User: What is the target?

Model: It is the N-terminal domain of Lon, an ATP-dependent protease, from Roseiflexus castenholzii.

User: The binder is a 63-residue minibinder. Where is its site, given these sequences?

Target: LPILPLNNVVLFPGMFLPLVVSGDTWVKLVDEAALATKMVGVFMRTQPGEGFDPLALARTGAVALIVRMLRLPHGAVQILVQGQARIQIRQLIVTEPYPQARVAIHRDPAVLSVEVSGLARAALAAFQQIIQLSPTLPDELAIVAANTAQPGMLADLIAANLNLKPEDQQLVLDTLDVQERLRQVLSFLERER

Starting binder: MNFENPKDIIKMLKEMLKDLVKELRETDDPEEKKLLLDMIFYFQIQIKILEKIIEEEKKEKEE

Structure prediction before any mutation:
């Protein structure tokens, strides 16, 4: 899986992210992925930069589908990606011409406990209250949240749309356990009140 | 690379939105239509958020 490092941005499963990709390494990565699987692994850097350092990547990233691509002047490429699932690097395969790695894919469990269902209802209610009081969050977002049946996806939707620091969003992405992820998101929701 | 200026981001999102709507009208595949509708809705929400942020900044500066 080609690995595309990001600066100061977190991609959650199910969410769309527009990116401007520049530099020969990263444009080559995107061009070749678009002609093959259309899949890239995106990981936030622990410190913003232009290169690749496997020791300076967040623990968890997302496998993303390239859904749109537009070539820009000066050799850059604009892409729209959609997160598919959480991933963690298992083994770096190569670094040239761009990094490629074997990854483990993590998906939320299909079976829900009563406690997870309760946390999801509480998170939905708290998020809807914040949308009502927010000058920046549109009412349509409450409809999307109410129609998000999977509790792990609801947590991700909330984290993506609260005005959280990238580091706090990364903490939510790093949390593979859905119950704990919902508790984290509830804590952020209480802080945003 | 991320955009730093909300107005530049809005311009980019609006241009992409126009292309998505055009493609939606030309596409017959139900799975492709669903993906296009999801992208269009996502962009509309993000544009609204950014427009409201700009409005809130104007209000704060007028005080």
């Amino acid at each position: 899986l080609p690995i595309l490092p990001l600066n100061n941005v977190v991609l959650f499963p199910g969410m769309f992210l527009p990116l401007v990709v520049s530099g020969d390494t990263w444009v080559k990565l995107v061009d070749e992925a678009a002609l093959a699987t259309k899949m890239v692994g995106v990981f936030m850097r622990t410190q913003p930069g232009e290169g690749f350092d496997p020791l300076a990547l967040a623990r968890t990233g997302a496998v993303a589908l390239i859904v749109r691509m537009l070539r820009l002047p000066h050799g850059a490429v604009q892409i729209l990606v959609q997160g598919q699932a959480r991933i963690q690097i298992r083994q770096l395969i190569v670094t040239e011409p761009y990094p490629q790695a074997r990854v483990a894919i993590h998906r939320d469990p299909a079976v829900l406990s009563v406690e997870v269902s309760g946390l999801a209802r509480a998170a939905l209610a708290a998020f809807q209250q914040i949308i009502q009081l927010s000058p920046t969050l549109p009412d349509e977002l409450a409809i999307v949240a109410a129609n998000t049946a999977q509790p792990g996806m609801l947590a991700d939707l909330i984290a993506a749309n609260l005005n959280l620091k990238p580091e706090d969003q990364q903490l939510v992405l790093d949390t593979l356990d859905v119950q704990e992820r919902l508790r984290q998101v509830l804590s952020f929701l209480e802080r945003e009140r | 690379m991320n955009f730093e200026n909300p107005k530049d981001i809005i311009k980019m999102l609006k241009e992409m939105l126009k292309d998505l709507v055009k493609e939606l009208r030309e596409t017959d595949d139900p799975e492709e239509k669903k993906l296009l509708l999801d992208m269009i809705f996502y962009f509309q929400i993000q544009i609204k958020i950014l427009e409201k942020i700009i409005e809130e900044e104007k209000k704060e500066k007028e005080e």

Model: The site spans target strands around Phe16, Arg68 and Leu80, the loop from Pro135 to Pro138, and nearby helical residues. All structures and outcomes here are computed, and none is measured in an assay. The starting binder has no reliably predicted placement.

User: Does p.Lys52Arg give the target a stronger partner than the starting design?

Model: Yes, a stronger partner is predicted, and it becomes the running best. The binder now settles into place, with Arg52 in its second helix lying against target Thr136 and Pro138 and hydrogen bonding to the Leu137 backbone. Arginine's flat, donor-rich tip may suit this loop better than lysine's amine.

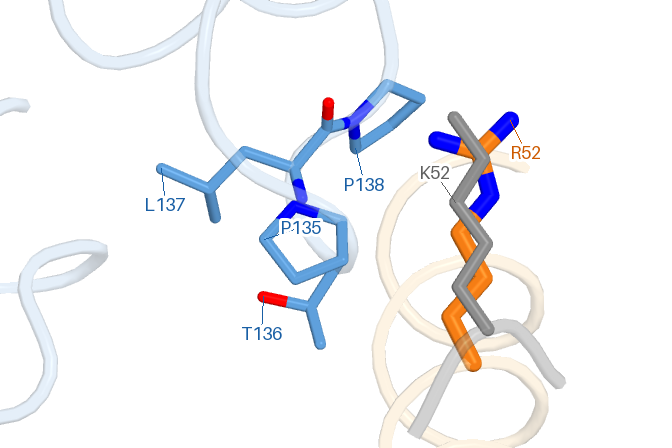
The p.Lys52Arg mutation near target Pro135 to Pro138, with the old side chain gray, the new one orange and target residues blue. Only one of the repeated predictions is pictured each time, with dashes for its possible hydrogen bonds; the text follows the consensus of the predictions, so the two can differ.

User: Rate p.Glu60Ala for its effect on binding.

Model: Neutral, by prediction, so it is not kept. Near the end of the second helix, neither glutamate nor alanine makes lasting contact with the target, which probably explains the tie.

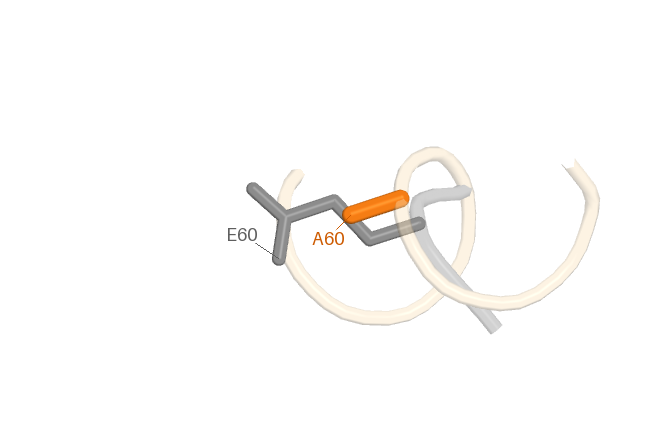
The p.Glu60Ala mutation, with no target residue close enough to draw.

User: True or false: the mutant with p.Phe41Ala, p.Tyr42Phe and p.Ile53Gln would outperform the running best.

Model: True, it is predicted to, and all three carry forward. Binder position 41 gives up its contacts with target Glu140 and Val144. Phe42 stays against target Phe16 without tyrosine's backbone hydrogen bond, and Gln53 touches target Thr136 as isoleucine does. Binder Leu35 also reaches Phe16. A more nonpolar surface there may help, but no single mutation can be credited.

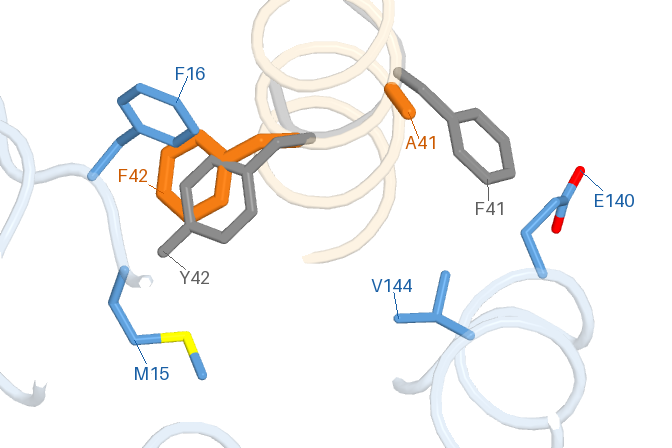
The p.Tyr42Phe and p.Phe41Ala mutations with target Met15, Phe16, Glu140 and Val144.

User: Does p.Ile45Leu make a stronger partner?

Model: No, a weaker one is predicted, and it is set aside. In the second helix, Ile45 rests against target Pro138, Glu140 and Leu141, while leucine misses Glu140. Moving the side chain's branch may loosen the local fit, despite new contacts elsewhere.

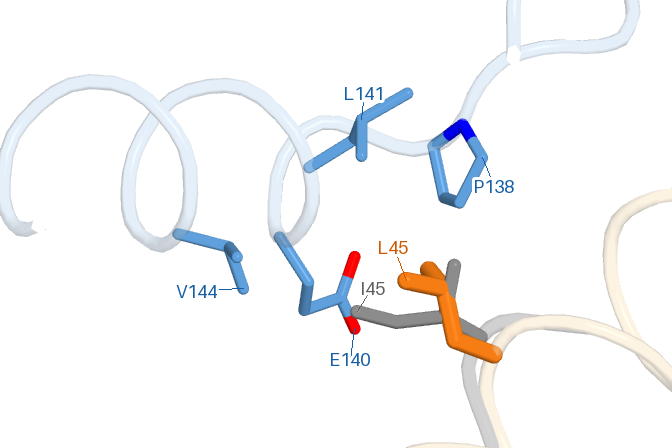
The p.Ile45Leu mutation with target Pro138, Glu140, Leu141 and Val144.

User: How would you rate p.Ile45Arg?

Model: Most likely harmful to predicted binding, so Ile45 stays. Arginine keeps target Pro138 and Glu140 but loses Leu141, and forms no salt bridge with the glutamate. This partly nonpolar patch may be a poor home for a long, charged side chain.

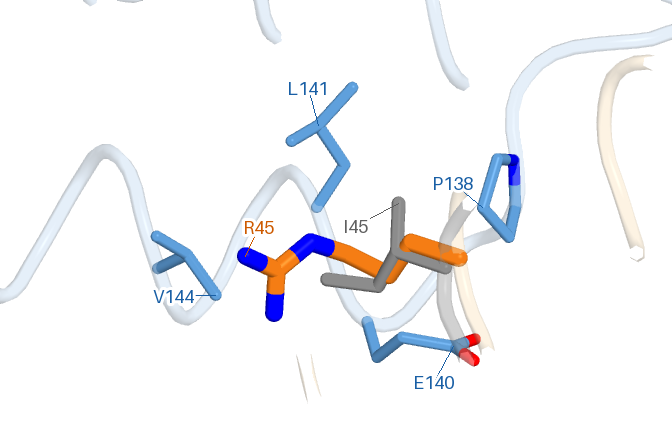
The p.Ile45Arg mutation with target Pro138, Glu140, Leu141 and Val144.

User: True or false: p.Met16Ile together with p.Ile45Leu would beat the running best.

Model: True in the prediction, and both are kept. In the binder's first helix, Met16 touches only target Leu80, whereas Ile16 adds Pro18 and Gln78. Leu45 retains just target Pro138, while binder Phe42 gains target Met15 and binder Phe43 gains target Phe16. Since p.Ile45Leu alone fares worse, the gain seems to come from Ile16, alone or through the pairing. Its compact, branched shape may fit the strands better.

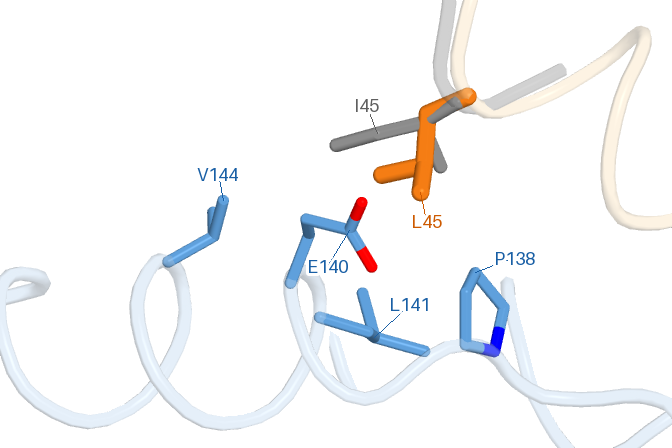
The p.Ile45Leu mutation in this double mutant, with target Pro138, Glu140, Leu141 and Val144.

User: Would the target find a stronger partner in p.Leu36Asp?

Model: No, the modelled partner is weaker and is dropped. Binder Leu36 only grazes target Arg68, and aspartate makes a salt bridge with it. However, binder Glu32 loses its own bridge to Arg68, and binder Ile16 loses target Gln78. The new charge apparently replaces an existing pairing instead of adding one.

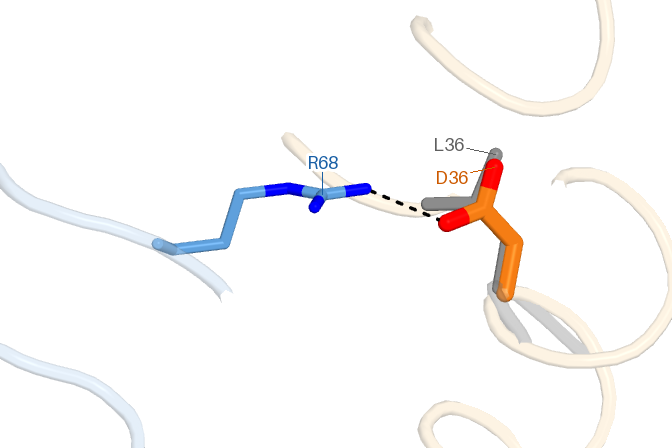
The p.Leu36Asp mutation with target Arg68.

User: Rate the combination of p.Met39Glu, p.Phe42Asp and p.Arg52Leu.

Model: Very harmful, according to the prediction, and it is discarded. In the running best, binder Met39 and Phe42 cover target Phe16, Phe42 also meets Met15, and Arg52 lies along the target loop. The mutant has no dependable placement. Acids beside a nonpolar patch and the loss of arginine are both plausible causes.

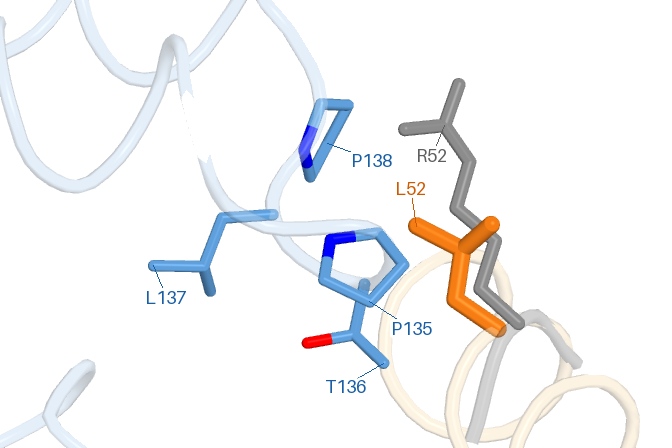
The p.Arg52Leu mutation, with the mutant laid onto the earlier design's pose, near target Pro135 to Pro138.

User: True or false: p.Phe42Leu with p.Phe43His would bind better than the running best.

Model: False, it is predicted to do far worse and is not kept. Between them, the binder's two phenylalanines cover target Met15, Phe16, Pro18 and Leu80. With a smaller leucine and a more polar histidine, no clear binding position emerges. This suggests that at least one of those large nonpolar rings matters.

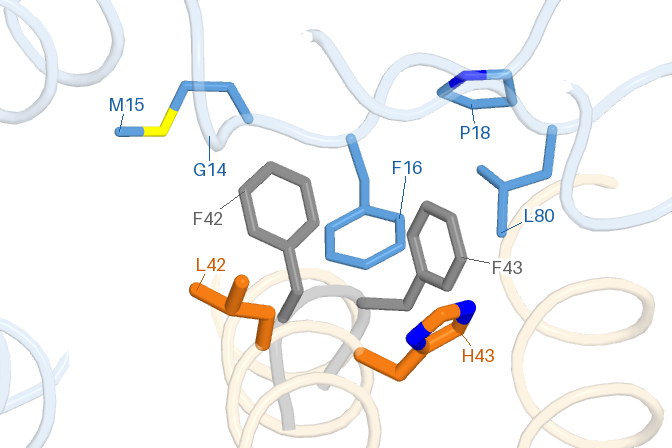
The p.Phe43His and p.Phe42Leu mutations with target Gly14, Met15, Phe16, Pro18 and Leu80.

User: Do p.Leu13Val, p.Glu23Gln, p.Asp38Trp and p.Glu56Leu make a stronger partner?

Model: No, a much weaker one is expected, so none is kept. Before the change, binder Leu13 brushes target Pro18, Glu23 forms a salt bridge with Arg68, Asp38 lies against Phe16, and Glu56 meets Pro135 and Thr136. Afterward, the binder cannot be placed reliably. Glutamine removes a charge and tryptophan may crowd Phe16, but the four effects cannot be separated.

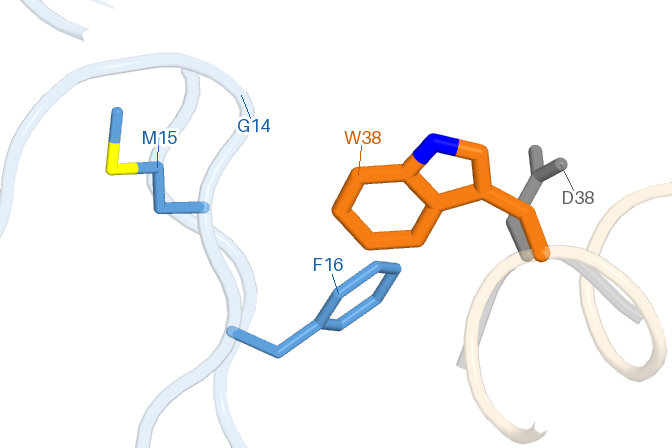
The p.Asp38Trp mutation, with the mutant laid onto the earlier design's pose, near target Gly14, Met15 and Phe16.

User: What is your rating for p.Leu20Met with p.Phe42Tyr?

Model: Strongly harmful to computed binding, so the running best stands. Binder Leu20 skims target Arg68 and Leu80, while methionine settles against Arg68. Tyr42 regains the hydrogen bond to the target Phe16 backbone but loses Met15, and binder Ile16 loses target Pro18 and Gln78. The hydrogen bond apparently cannot offset the lost packing, though either mutation could be responsible.

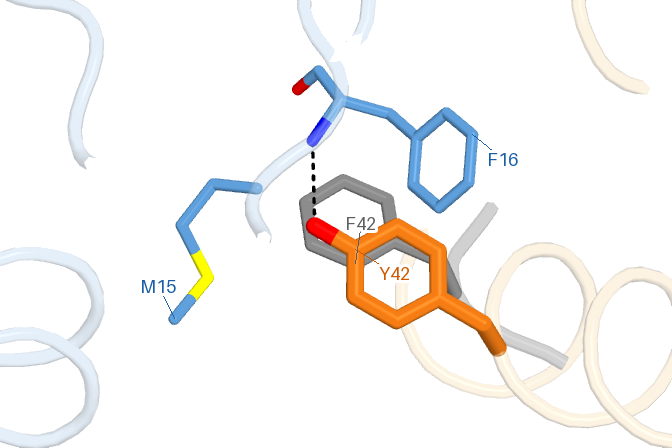
The p.Phe42Tyr mutation with target Met15 and Phe16.

User: True or false: the p.Met1Leu and p.Arg52Val mutant would outperform the running best.

Model: False, it is predicted to fall far short and is dropped. Binder Met1, in the terminal loop, touches target Val20, and Arg52 touches Thr136 and Pro138. The mutant finds no convincing position. Valine is short and cannot hydrogen bond through its side chain, so losing arginine is the likelier cause, although Leu1 is not tested separately.

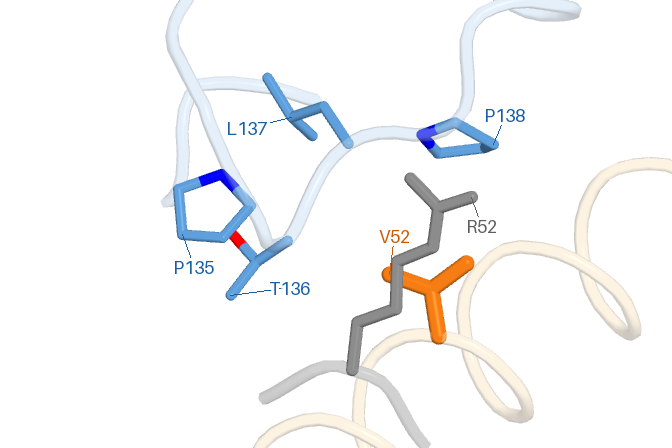
The p.Arg52Val mutation near target Pro135 to Pro138.

User: Is the binder a stronger partner with p.Glu32Ala and p.Asp38Glu?

Model: No, it is modelled as weaker, and neither is kept. Alanine removes binder Glu32's salt bridge with target Arg68, while Glu38 lies against target Phe16 as aspartate does. The missing charge pair is the more obvious explanation, but it is not isolated.

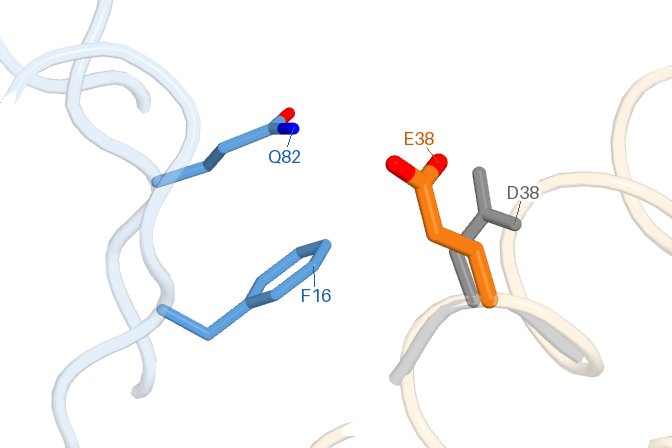
The p.Asp38Glu mutation with target Phe16 and Gln82.

User: Rate p.Leu13Tyr, p.Leu20Ala, p.Met39Ile and p.Glu56Val together.

Model: Beneficial, the prediction says, and all four join the running best. Binder Tyr13 rests on target Pro18, which leucine only brushes, and Ile39 adds target Leu80 to its Phe16 contact. Ala20 gives up leucine's marginal contacts, and Val56 meets target Pro135 and Thr136 as glutamate does. Fuller nonpolar coverage of the strands may explain the gain, though each mutation's share is unknown.

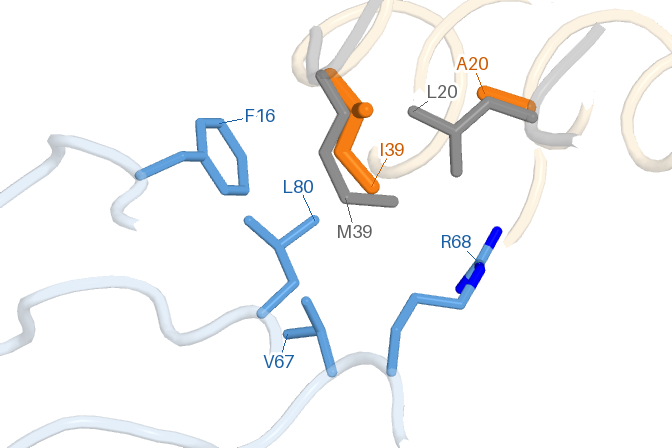
The p.Met39Ile and p.Leu20Ala mutations with target Phe16, Val67, Arg68 and Leu80.

User: True or false: p.Pro6Lys, p.Glu23Asp and p.Asp38Lys would improve on the running best.

Model: False, the two are predicted to tie, so nothing changes. Binder position 6 stays clear of the target, Asp23 preserves the salt bridge with target Arg68, and Lys38 still touches target Phe16. Position 38 seems to tolerate either charge, at least in this combination.

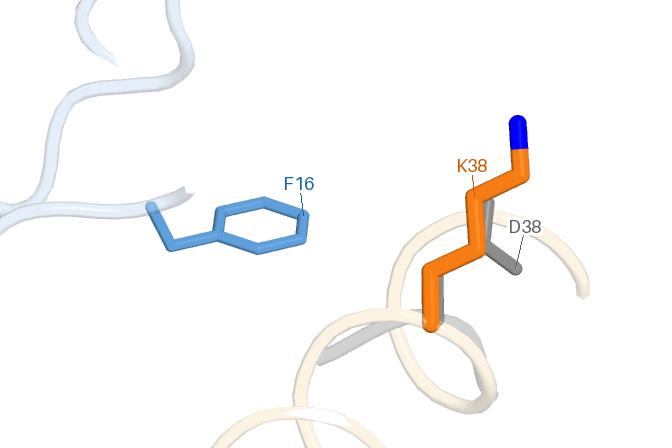
The p.Asp38Lys mutation with target Phe16.

User: Which design is best overall?

Model: The one completed by p.Leu13Tyr, p.Leu20Ala, p.Met39Ile and p.Glu56Val. It is predicted to bind far better than the start, with a confidently modelled interface.

Final binder: MNFENPKDIIKMYKEILKDAVKELRETDDPEEKKLLLDIIAFFQLQIKILERQIEVEKKEKEE

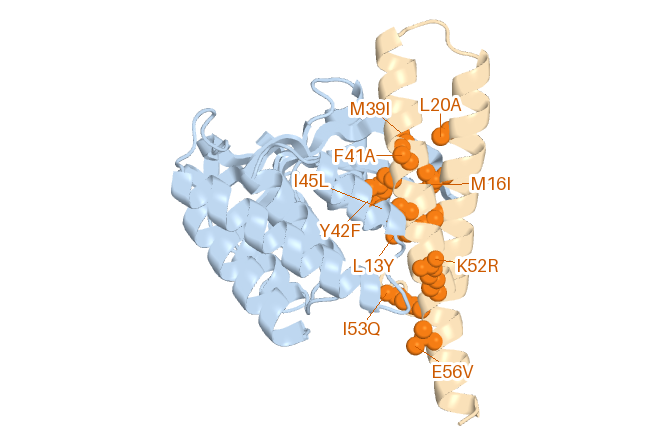
The whole final complex, with the target pale blue, the binder pale orange and side chains that differ from the start as orange spheres.

User: What does this target want from a binder?

Model: The predictions favor nonpolar coverage of target Met15, Phe16, Pro18 and Leu80. The binder supplies it with phenylalanines at 42 and 43, branched side chains at 16, 35 and 39, and Met12 and Tyr13 over Pro18. Beside that patch, target Arg68 pairs with an acid at binder position 23, either glutamate or aspartate.

Along the target loop from Pro135 to Pro138, they favor arginine at binder position 52, supported by Ile49, Gln53 and Val56. Position 45 suits a branched nonpolar residue, with isoleucine ahead of leucine when compared directly, and binder Lys48 pairs with target Glu140.

They disfavor arginine at binder position 45 and an extra acid at 36. With less certainty, because these mutations come in groups, they also disfavor removing the acids at 23 or 32, putting acids at 39 and 42 or tryptophan at 38, and replacing Phe42, Phe43 or Arg52.